Designing a small protein to sit on a bacterial phosphoesterase

The target is a bacterial protein with a phosphoesterase HXTX domain. Its family is named for a short histidine-containing motif that appears twice in the chain and helps form the catalytic site. The binder is a 66-residue miniprotein.

Target sequence: MNNSDTTFAPLILTLKLDAESFAFFDALRRKHFPAERNFLSAHVTLFHNLPGSRREQIETDLNHLCRRHKSFPLLFSRWRFLGRGSAIEIESAELDSLRNELKNKWNDWLTAQDRQKFKPHITVQNKVAPEAARRLFEELSANWTSRDGAGIGIELWHYLNGPWKLAGEFAFE

Starting binder sequence: MSEEEETEEMEERYQRLQELKQERALKRGKAFIKELKKNGLPNEEEVEDVRDEYLYDLDEDYDPFQ

Predicted structure:
């Protein structure tokens, strides 16, 4: 069995939500994501696959970035059907700008997935039968009124082929 | 070969492997969408979102005992 060195494991970047928003969407995820398949808390992925060997530079860039930003508003606007689940879409000009700045800085390191159009979201259900997913999606959508939240920082994780291990936290001012 | 060159080569190999995994996931996603369309799921607006979801499937499908 080959064990990967965590130091070089790929990195994932997520937006840190204000505590109320996190608690709300994490509760939805715990309720609707199949428990036997649910290894993660609610999260907003910014980059899925950054090179672990570049961790020092990434941390330096994040420190510089986060010192220049204050917490900013998010709008949890509408539900997105995923085929086997649902995610809440996030609208935020500040988030889009921040993500684009990092995309431009890290462009040579990005995979095709991370170069695609940025559509920030929180998945609350996946891995269920499509008919059940459609029913929940319709229920969530019918009862949804846009909800305000805030981005308060960035979290960096090592991807360990399923589980994520926290590598760093970077608060906005 | 320097340590810097060895690190860059390792990163390139890992990135290529991840791209292959994503290509396989995309093929499975296309097959899944075709099957869903037989049952009227998803609608046409949702097809892109369902396809994009399969780009992330490997990260959330972790099971160390299978």
């Amino acid at each position: 069995m080959n064990n990967s060195d965590t130091t070089f494991a790929p990195l994932i970047l997520t937006l840190k939500l204000d505590a109320e928003s996190f608690a709300f969407f994490d509760a939805l995820r715990r309720k609707h994501f199949p428990a036997e398949r649910n290894f993660l808390s609610a999260h907003v992925t910014l980059f899925h696959n950054l090179p672990g060997s570049r961790r020092e530079q990434i941390e330096t860039d994040l420190n510089h970035l986060c010192r220049r930003h204050k917490s900013f508003p998010l709008l949890f606007s509408r539900w997105r059907f995923l085929g086997r689940g649902s995610a809440i879409e996030i609208e935020s000009a500040e988030l889009d700008s921040l993500r684009n700045e990092l995309k431009n800085k890290w462009n040579d390191w990005l995979t095709a997935q991370d170069r695609q159009k940025f559509k920030p979201h929180i998945t609350v259900q996946n891995k269920v039968a499509p008919e059940a997913a459609r029913r929940l999606f319709e229920e969530l959508s019918a009862n949804w009124t846009s909800r305000d939240g805030a981005g308060i920082g960035i979290e960096l994780w090592h991807y360990l082929n399923g589980p994520w291990k926290l590598a760093g936290e970077f608060a906005f001012e | 070969m320097s340590e810097e060159e060895e690190t860059e080569e390792m990163e390139e190999r890992y990135q290529r492997l991840q791209e292959l995994k994503q290509e396989r996931a995309l093929k499975r996603g296309k097959a899944f969408i075709k099957e869903l369309k037989k049952n009227g799921l998803p609608n046409e607006e949702e097809v892109e979102d369902v396809r994009d979801e399969y780009l992330y499937d490997l990260d959330e499908d972790y099971d160390p005992f299978q």

The site studied here surrounds both motifs. It includes His43, Thr45, His48, His121 and Thr123, with Ile12, Tyr159 and Trp164 close by. Around them are many positive charges (Arg37, Arg78, Arg80, Lys119, Lys127 and Arg134) and greasy patches at Phe39, Leu40, Leu82 and Pro130. Glu89 adds a negative charge.

All structures and binding outcomes below are computed, not measured, and may be wrong. The model cannot place the starting binder reliably on the target, so its contacts are unknown. It serves as the first reference, and each mutant is compared with the best design so far.

We begin with asparagine in place of Asp49, in the binder's second helix. What Asp49 touches in the reference is uncertain. Predicted binding is unchanged, so the reference stays. Asn49 has no reliable contacts either. A plausible inference is that swapping this one charge for a neutral polar group of similar size costs little.

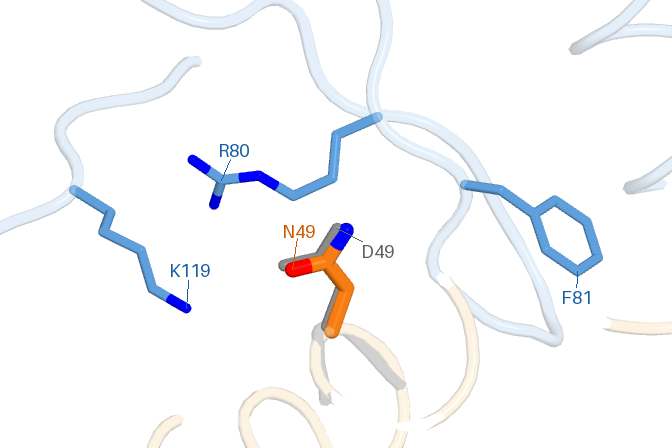
Asparagine in place of Asp49, with the old side chain in gray, the new one in orange, and the target's Arg80, Phe81 and Lys119 in blue. The close-ups each come from a single predicted structure, whose polar contacts are dashed; the text goes by what most predictions agree on, which may be fewer bonds.

Next comes aspartate in place of Tyr56, further along the same helix. The contacts of Tyr56 are unresolved. This mutant is less likely to bind, by the model, and is dropped. Asp56 cannot be placed with confidence, but a short acid offers less contact surface than an aromatic ring, which may matter in this background.

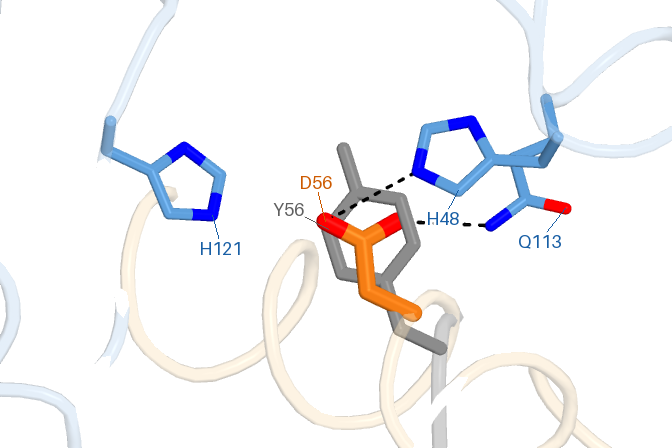
Aspartate in place of Tyr56, near the target's His48, Gln113 and His121.

The third mutant has leucine in place of Glu53, also in helix 2, where the glutamate's partners are unknown. It is predicted to bind more weakly, and the reference is kept. The new contacts are unclear too. Perhaps a greasy side chain is a poor substitute for a charged one here.

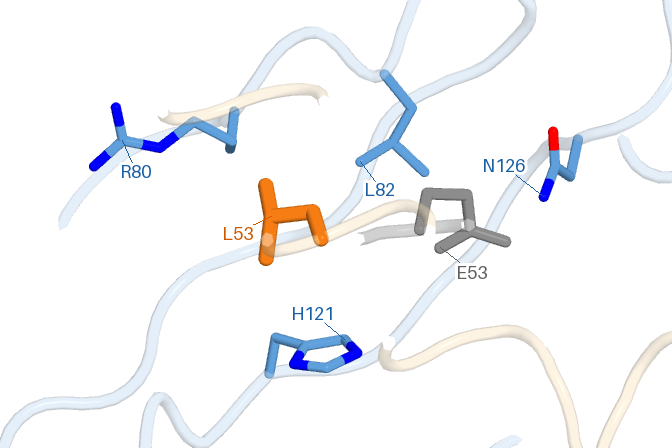
Leucine in place of Glu53, near the target's Arg80, Leu82, His121 and Asn126.

Three mutations now arrive together: glutamine in place of Tyr14 and isoleucine in place of Phe32, both in helix 1, and aspartate in place of Glu53. None of the old residues has a dependable contact. The modelled interaction gets weaker, and the reference stands. The new pose is no clearer, and nothing shows which mutation is responsible.

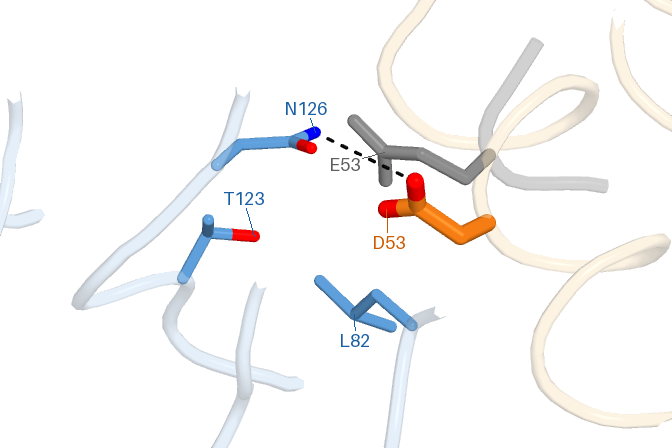
Aspartate in place of Glu53, near the target's Leu82, Thr123 and Asn126.

Asp57, in helix 2, is then replaced by tyrosine. The aspartate's role in the reference cannot be read. Predicted binding is reduced, so the mutation is not carried forward. Tyr57 has no trustworthy contacts, but the swap trades a small negative charge for a bulky ring, a doubtful exchange near so many positive target residues.

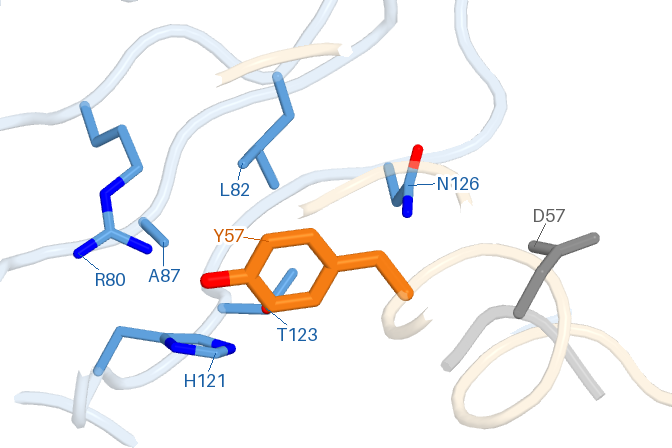
Tyrosine in place of Asp57, with the old binder laid onto the new pose and the target's Arg80, Leu82, Ala87, His121, Thr123 and Asn126 drawn.

The same position is tested with tryptophan in place of Asp57, against the same reference and with the same uncertainty about contacts. This mutant, too, is less likely to bind, by the model, and the reference remains. The new side chain's partners are unresolved. As with tyrosine, lost charge and added bulk are the likely problems.

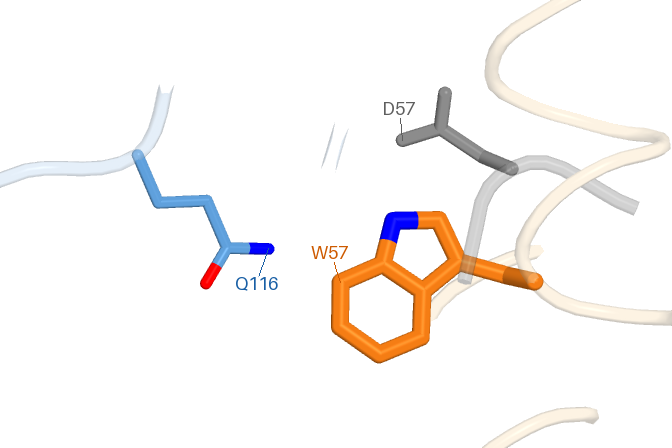
Tryptophan in place of Asp57, with the old binder laid onto the new pose and the target's Gln116 drawn.

Another triple mutant has aspartate in place of Glu11 in helix 1, asparagine in place of Asp59 in helix 2, and proline in place of Tyr62 in the loop that follows. Their earlier contacts are unknown. Predicted binding stays level, and the reference does not change. With no reliable new pose, the mutations may each be neutral or may offset one another.

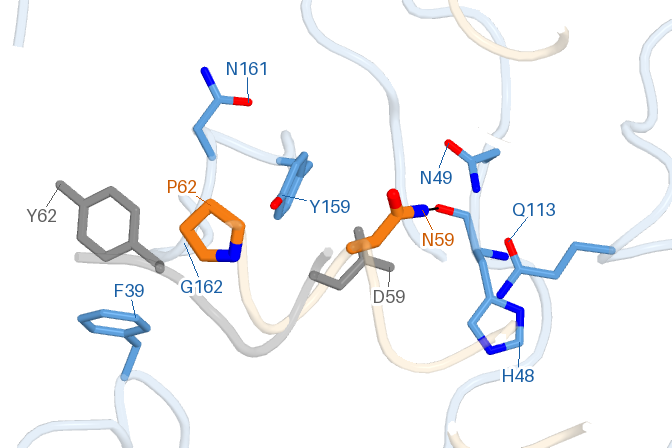
Proline in place of Tyr62 and asparagine in place of Asp59, with the old binder laid onto the new pose and target residues including Phe39, His48, Tyr159 and Gly162 drawn.

Aspartate in place of Tyr54 changes another aromatic residue in helix 2, again one without a known target contact. The mutant is predicted to bind more weakly and is set aside. Asp54 shows no dependable contact, so the interface does not explain the loss.

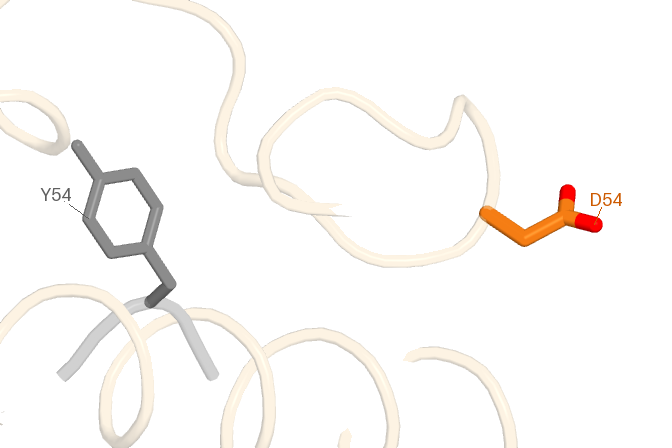
Aspartate in place of Tyr54, with the old binder laid onto the new pose and no target residue close enough to be drawn.

The next mutant combines arginine in place of Leu58 and aspartate in place of Glu60, both in helix 2, with asparagine in place of Tyr62 in the loop. The old contacts are unresolved. By the model, it is neither more nor less likely to bind, and the reference is retained. The new contacts are equally uncertain, so the three effects cannot be separated.

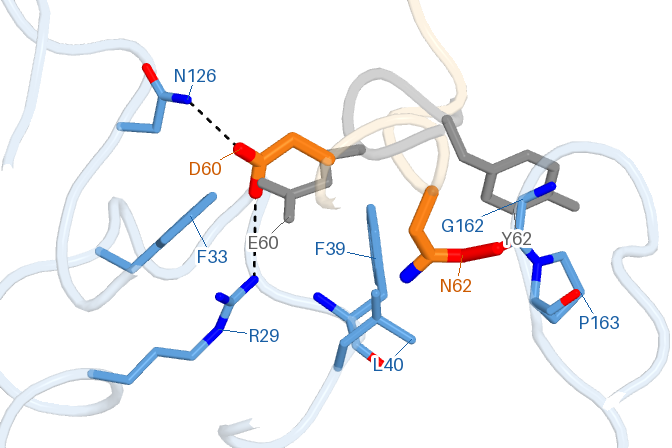
Aspartate in place of Glu60 and asparagine in place of Tyr62, near target residues including Phe39, Leu40, Asn126 and Gly162.

Proline in place of Glu8 alters the loop before helix 1, where the glutamate has no established partner. Predicted binding is essentially the same, and the reference holds. Pro8 has no clear contact either. A loop can often accept proline's stiffness, which may be why little changes.

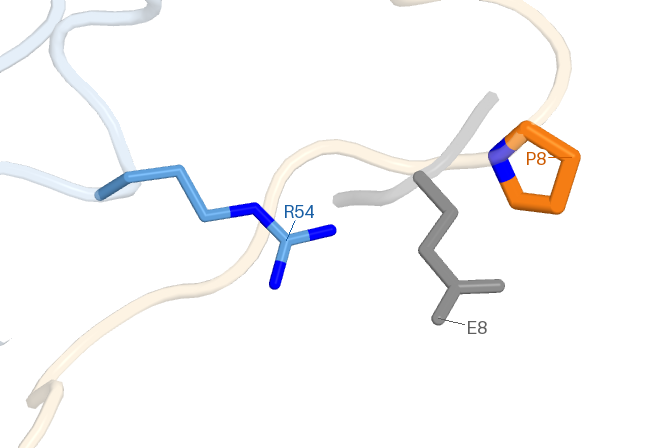
Proline in place of Glu8, near the target's Arg54.

Back in helix 2, asparagine takes the place of Asp52, whose contacts are not known. The modelled interaction is no stronger or weaker, so the reference stays put. Asn52 cannot be placed reliably. As at position 49, losing one negative charge while keeping size and polarity seems tolerable.

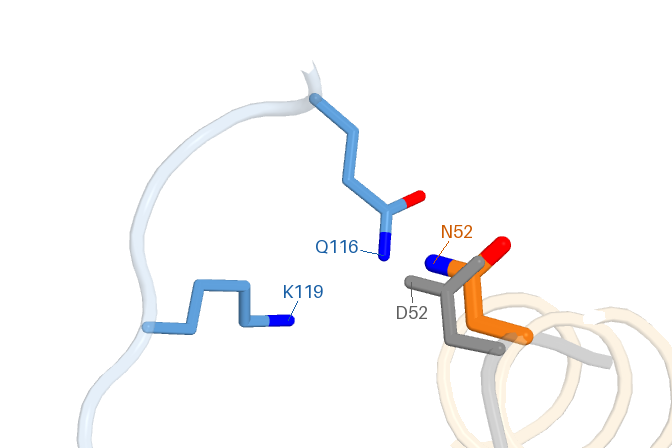
Asparagine in place of Asp52, near the target's Gln116 and Lys119.

Lysine in place of Glu46 reverses a charge near the start of helix 2. The glutamate's contacts are uncertain. Predicted binding is reduced, and the mutation is discarded. Lys46 has no trustworthy pose, but a positive side chain would probably be repelled by a site rich in arginine and lysine.

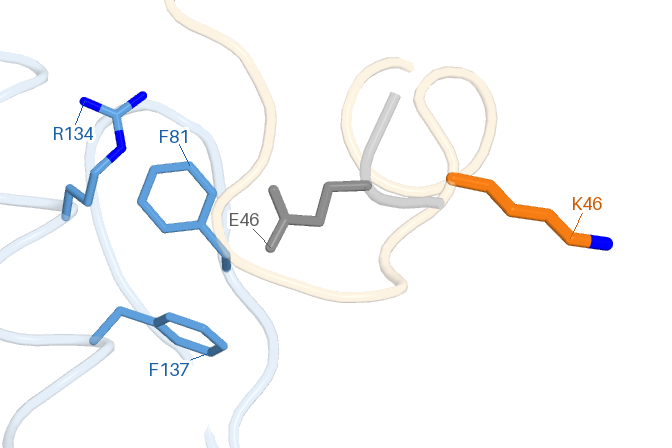
Lysine in place of Glu46, near the target's Phe81, Arg134 and Phe137.

Three acids in helix 2 now change length but keep their charge: glutamate in place of Asp49, aspartate in place of Glu53, and aspartate in place of Glu60. Their contacts in the reference are unknown. The mutant is less likely to bind, by the model, and the reference survives. The new contacts are unresolved. Side-chain length may matter at one or more of these positions, but the trial does not say which.

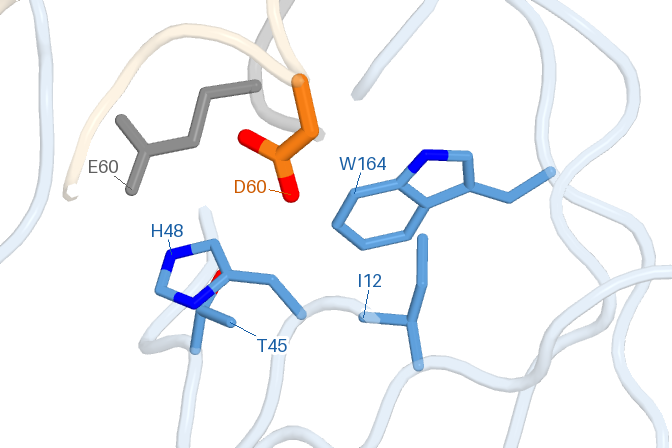
Aspartate in place of Glu60, with the old binder laid onto the new pose and the target's Ile12, Thr45, His48 and Trp164 drawn.

Another helix 2 triple has phenylalanine in place of Leu55, leucine in place of Tyr56, and asparagine in place of Glu60. Again, the original contacts cannot be read. It is predicted to bind more weakly, and the reference is unchanged. The new pose is uncertain as well, so no single mutation can be blamed.

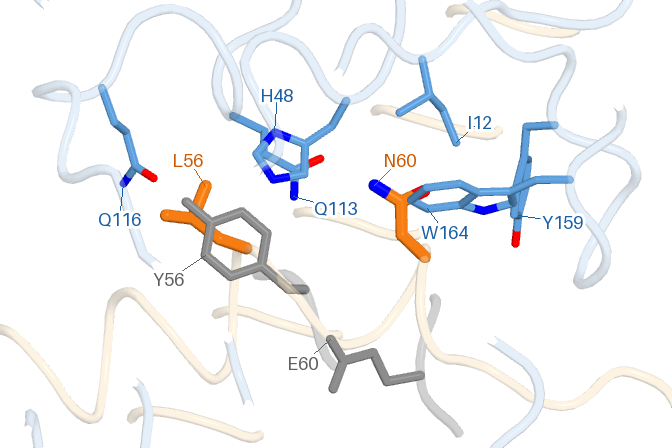
Asparagine in place of Glu60 and leucine in place of Tyr56, with the old binder laid onto the new pose and target residues including Ile12, His48, Gln113 and Trp164 drawn.

Glutamine in place of Phe32 swaps a ring for a polar chain in helix 1. The ring's contacts are not known. Predicted binding is unchanged, and the reference stays. Gln32 is not reliably placed, but the result suggests that the ring is not essential in this background.

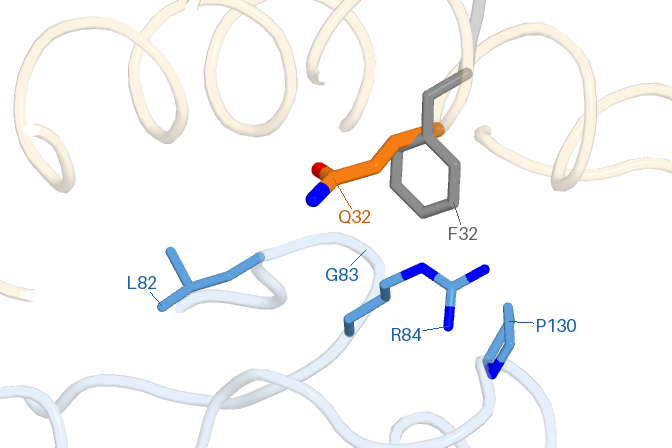
Glutamine in place of Phe32, near the target's Leu82, Gly83, Arg84 and Pro130.

The next mutant brings together aspartate in place of Tyr56, isoleucine in place of Asp59, and proline in place of Tyr62. In the reference, none of the three has a known contact. This mutant is predicted to bind much more tightly and becomes the new reference.

The model now gives a confident pose. Asp56 hydrogen-bonds to the target's His48 and Gln113. Ile59 nestles against Ile12, His48, Tyr159 and Trp164, while its backbone hydrogen-bonds to Trp164. Pro62 rests on Phe39 and Gly162. A greasy side chain suits the surroundings of Ile59 better than a charged one, so that mutation may matter most. Still, the three were not separated, and aspartate at position 56 did worse alone.

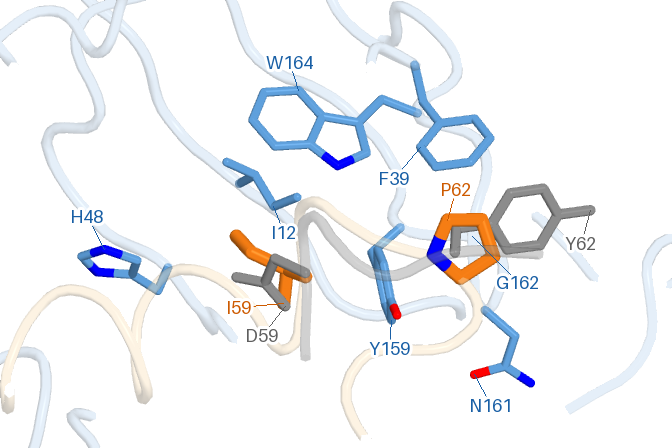
Isoleucine in place of Asp59 and proline in place of Tyr62, near target residues including Ile12, Phe39, His48, Tyr159 and Trp164.

Glutamine in place of Glu53 is tested on this new reference, where the glutamate lies against the target's Leu82 and hydrogen-bonds to Asn126. Predicted binding is unchanged, and the mutation is not adopted. Gln53 keeps Leu82 but loses the bond to Asn126. The binder's Asp57 now bonds to Asn126 instead, which may compensate, while Asp61 loses its contact with Phe39.

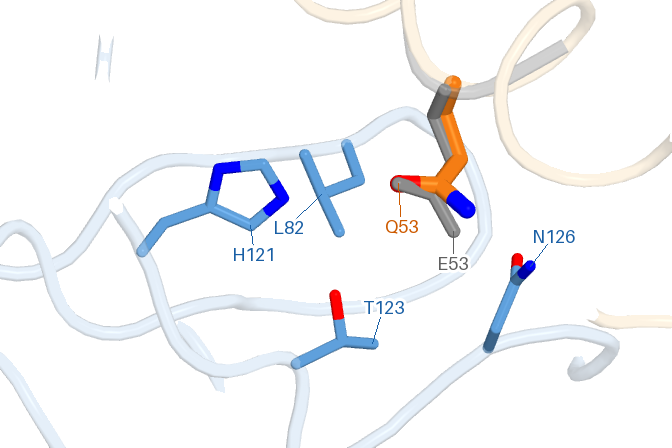
Glutamine in place of Glu53, near the target's Leu82, His121, Thr123 and Asn126.

Threonine in place of Glu9 alters the loop before helix 1, where the glutamate has no lasting contact with the target. The mutant is more likely to bind, by the model, and takes over as the reference. Thr9 makes no lasting contact either. Elsewhere in the binder, Glu11 now meets Pro51 and Tyr14 meets Tyr159, while Gln66 leaves Arg37. These shifts may help, but they do not show how the mutation causes them.

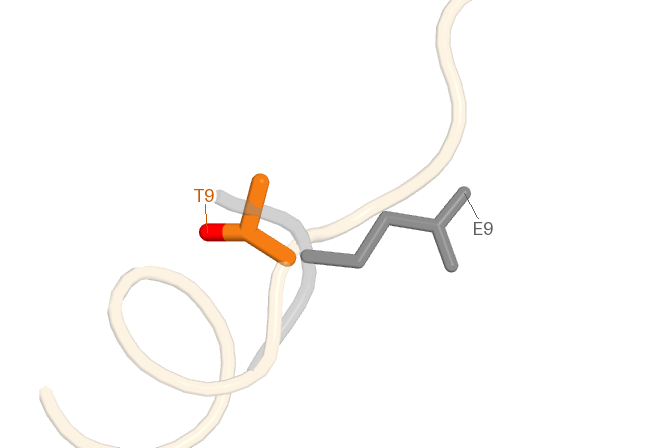
Threonine in place of Glu9, with no target residue close enough to be drawn.

A further triple has phenylalanine in place of Tyr14, leucine in place of Glu53, and methionine in place of Glu60. In the reference, Tyr14 touches Pro10 and Tyr159, Glu53 touches Leu82 and hydrogen-bonds to Asn126, and Glu60 touches Leu40 and hydrogen-bonds to His43. The modelled interaction gets much weaker, and the reference is kept.

Phe14 now meets Ala9 and Pro10, Leu53 meets Arg80, Leu82 and His121, and Met60 meets Ile12, His48 and Trp164. Elsewhere, Gln15 loses its hydrogen bond to Asn49, and Phe32 loses Pro130. The likely lesson is that added greasy contact does not replace lost polar groups, though the shares of the three mutations are unknown.

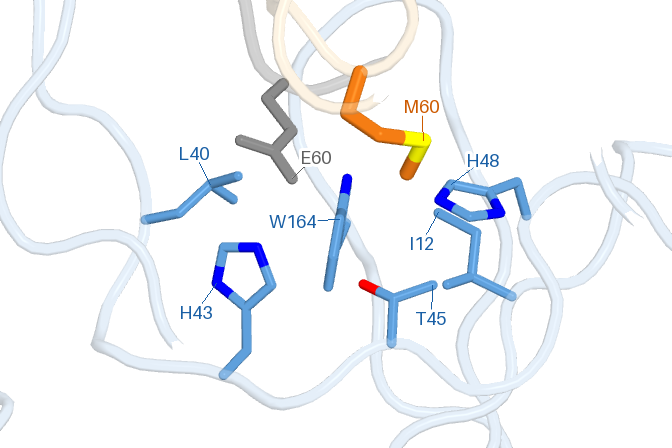
Methionine in place of Glu60, near the target's Ile12, Leu40, His43, Thr45, His48 and Trp164.

The best design overall is therefore the Thr9 mutant, which also carries Asp56, Ile59 and Pro62. It is predicted to bind far better than the starting design.

Final binder sequence: MSEEEETETMEERYQRLQELKQERALKRGKAFIKELKKNGLPNEEEVEDVRDEYLDDLIEDPDPFQ

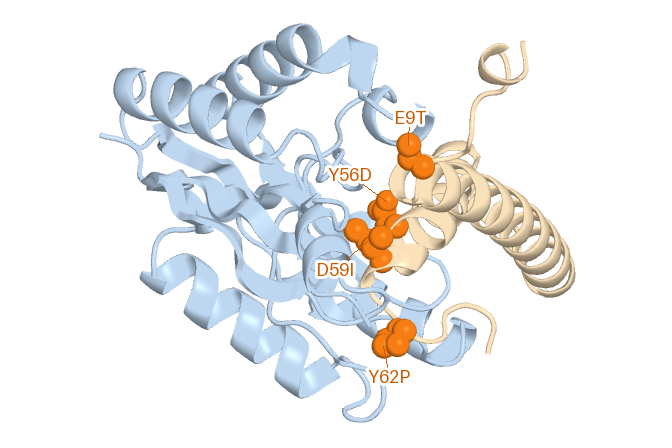
The whole final complex, with the target in pale blue, the binder in pale orange, and the side chains that differ from the start as orange spheres.

What does this target want from a binder? The predictions favor a greasy side chain at position 59, facing Ile12, His48, Tyr159 and Trp164. They pair it with Asp56, which reaches His48 and Gln113, and Pro62, which meets Phe39 and Gly162. These three are best treated as a set, because aspartate at 56 lost ground alone and proline at 62 brought no gain in another combination.

The rest of helix 2 should stay largely acidic. In the final model, Glu45 pairs with Arg78, Glu46 with Arg134, Asp49 and Asp52 with Lys119, and Asp57 with Lys127. Asp61, just beyond the helix, pairs with Arg37 and Lys127. Not every charge is critical, since asparagine was tolerated at 49 and 52, but lysine at 46 and large aromatics at 57 are best avoided. Position 53 favors glutamate or glutamine over leucine. Glutamate at 60 is the safest choice, though its replacements were tested only in combinations.

Helix 1 adds a second line of contact. Glu11 reaches the loop from Pro51 to Ser53, Tyr14 meets Pro10 and Tyr159, and Phe32 meets Gly83, Arg84 and Pro130, although glutamine at 32 was neutral in the starting design. Finally, Thr9 and Tyr54 are worth keeping even without a direct contact to explain them.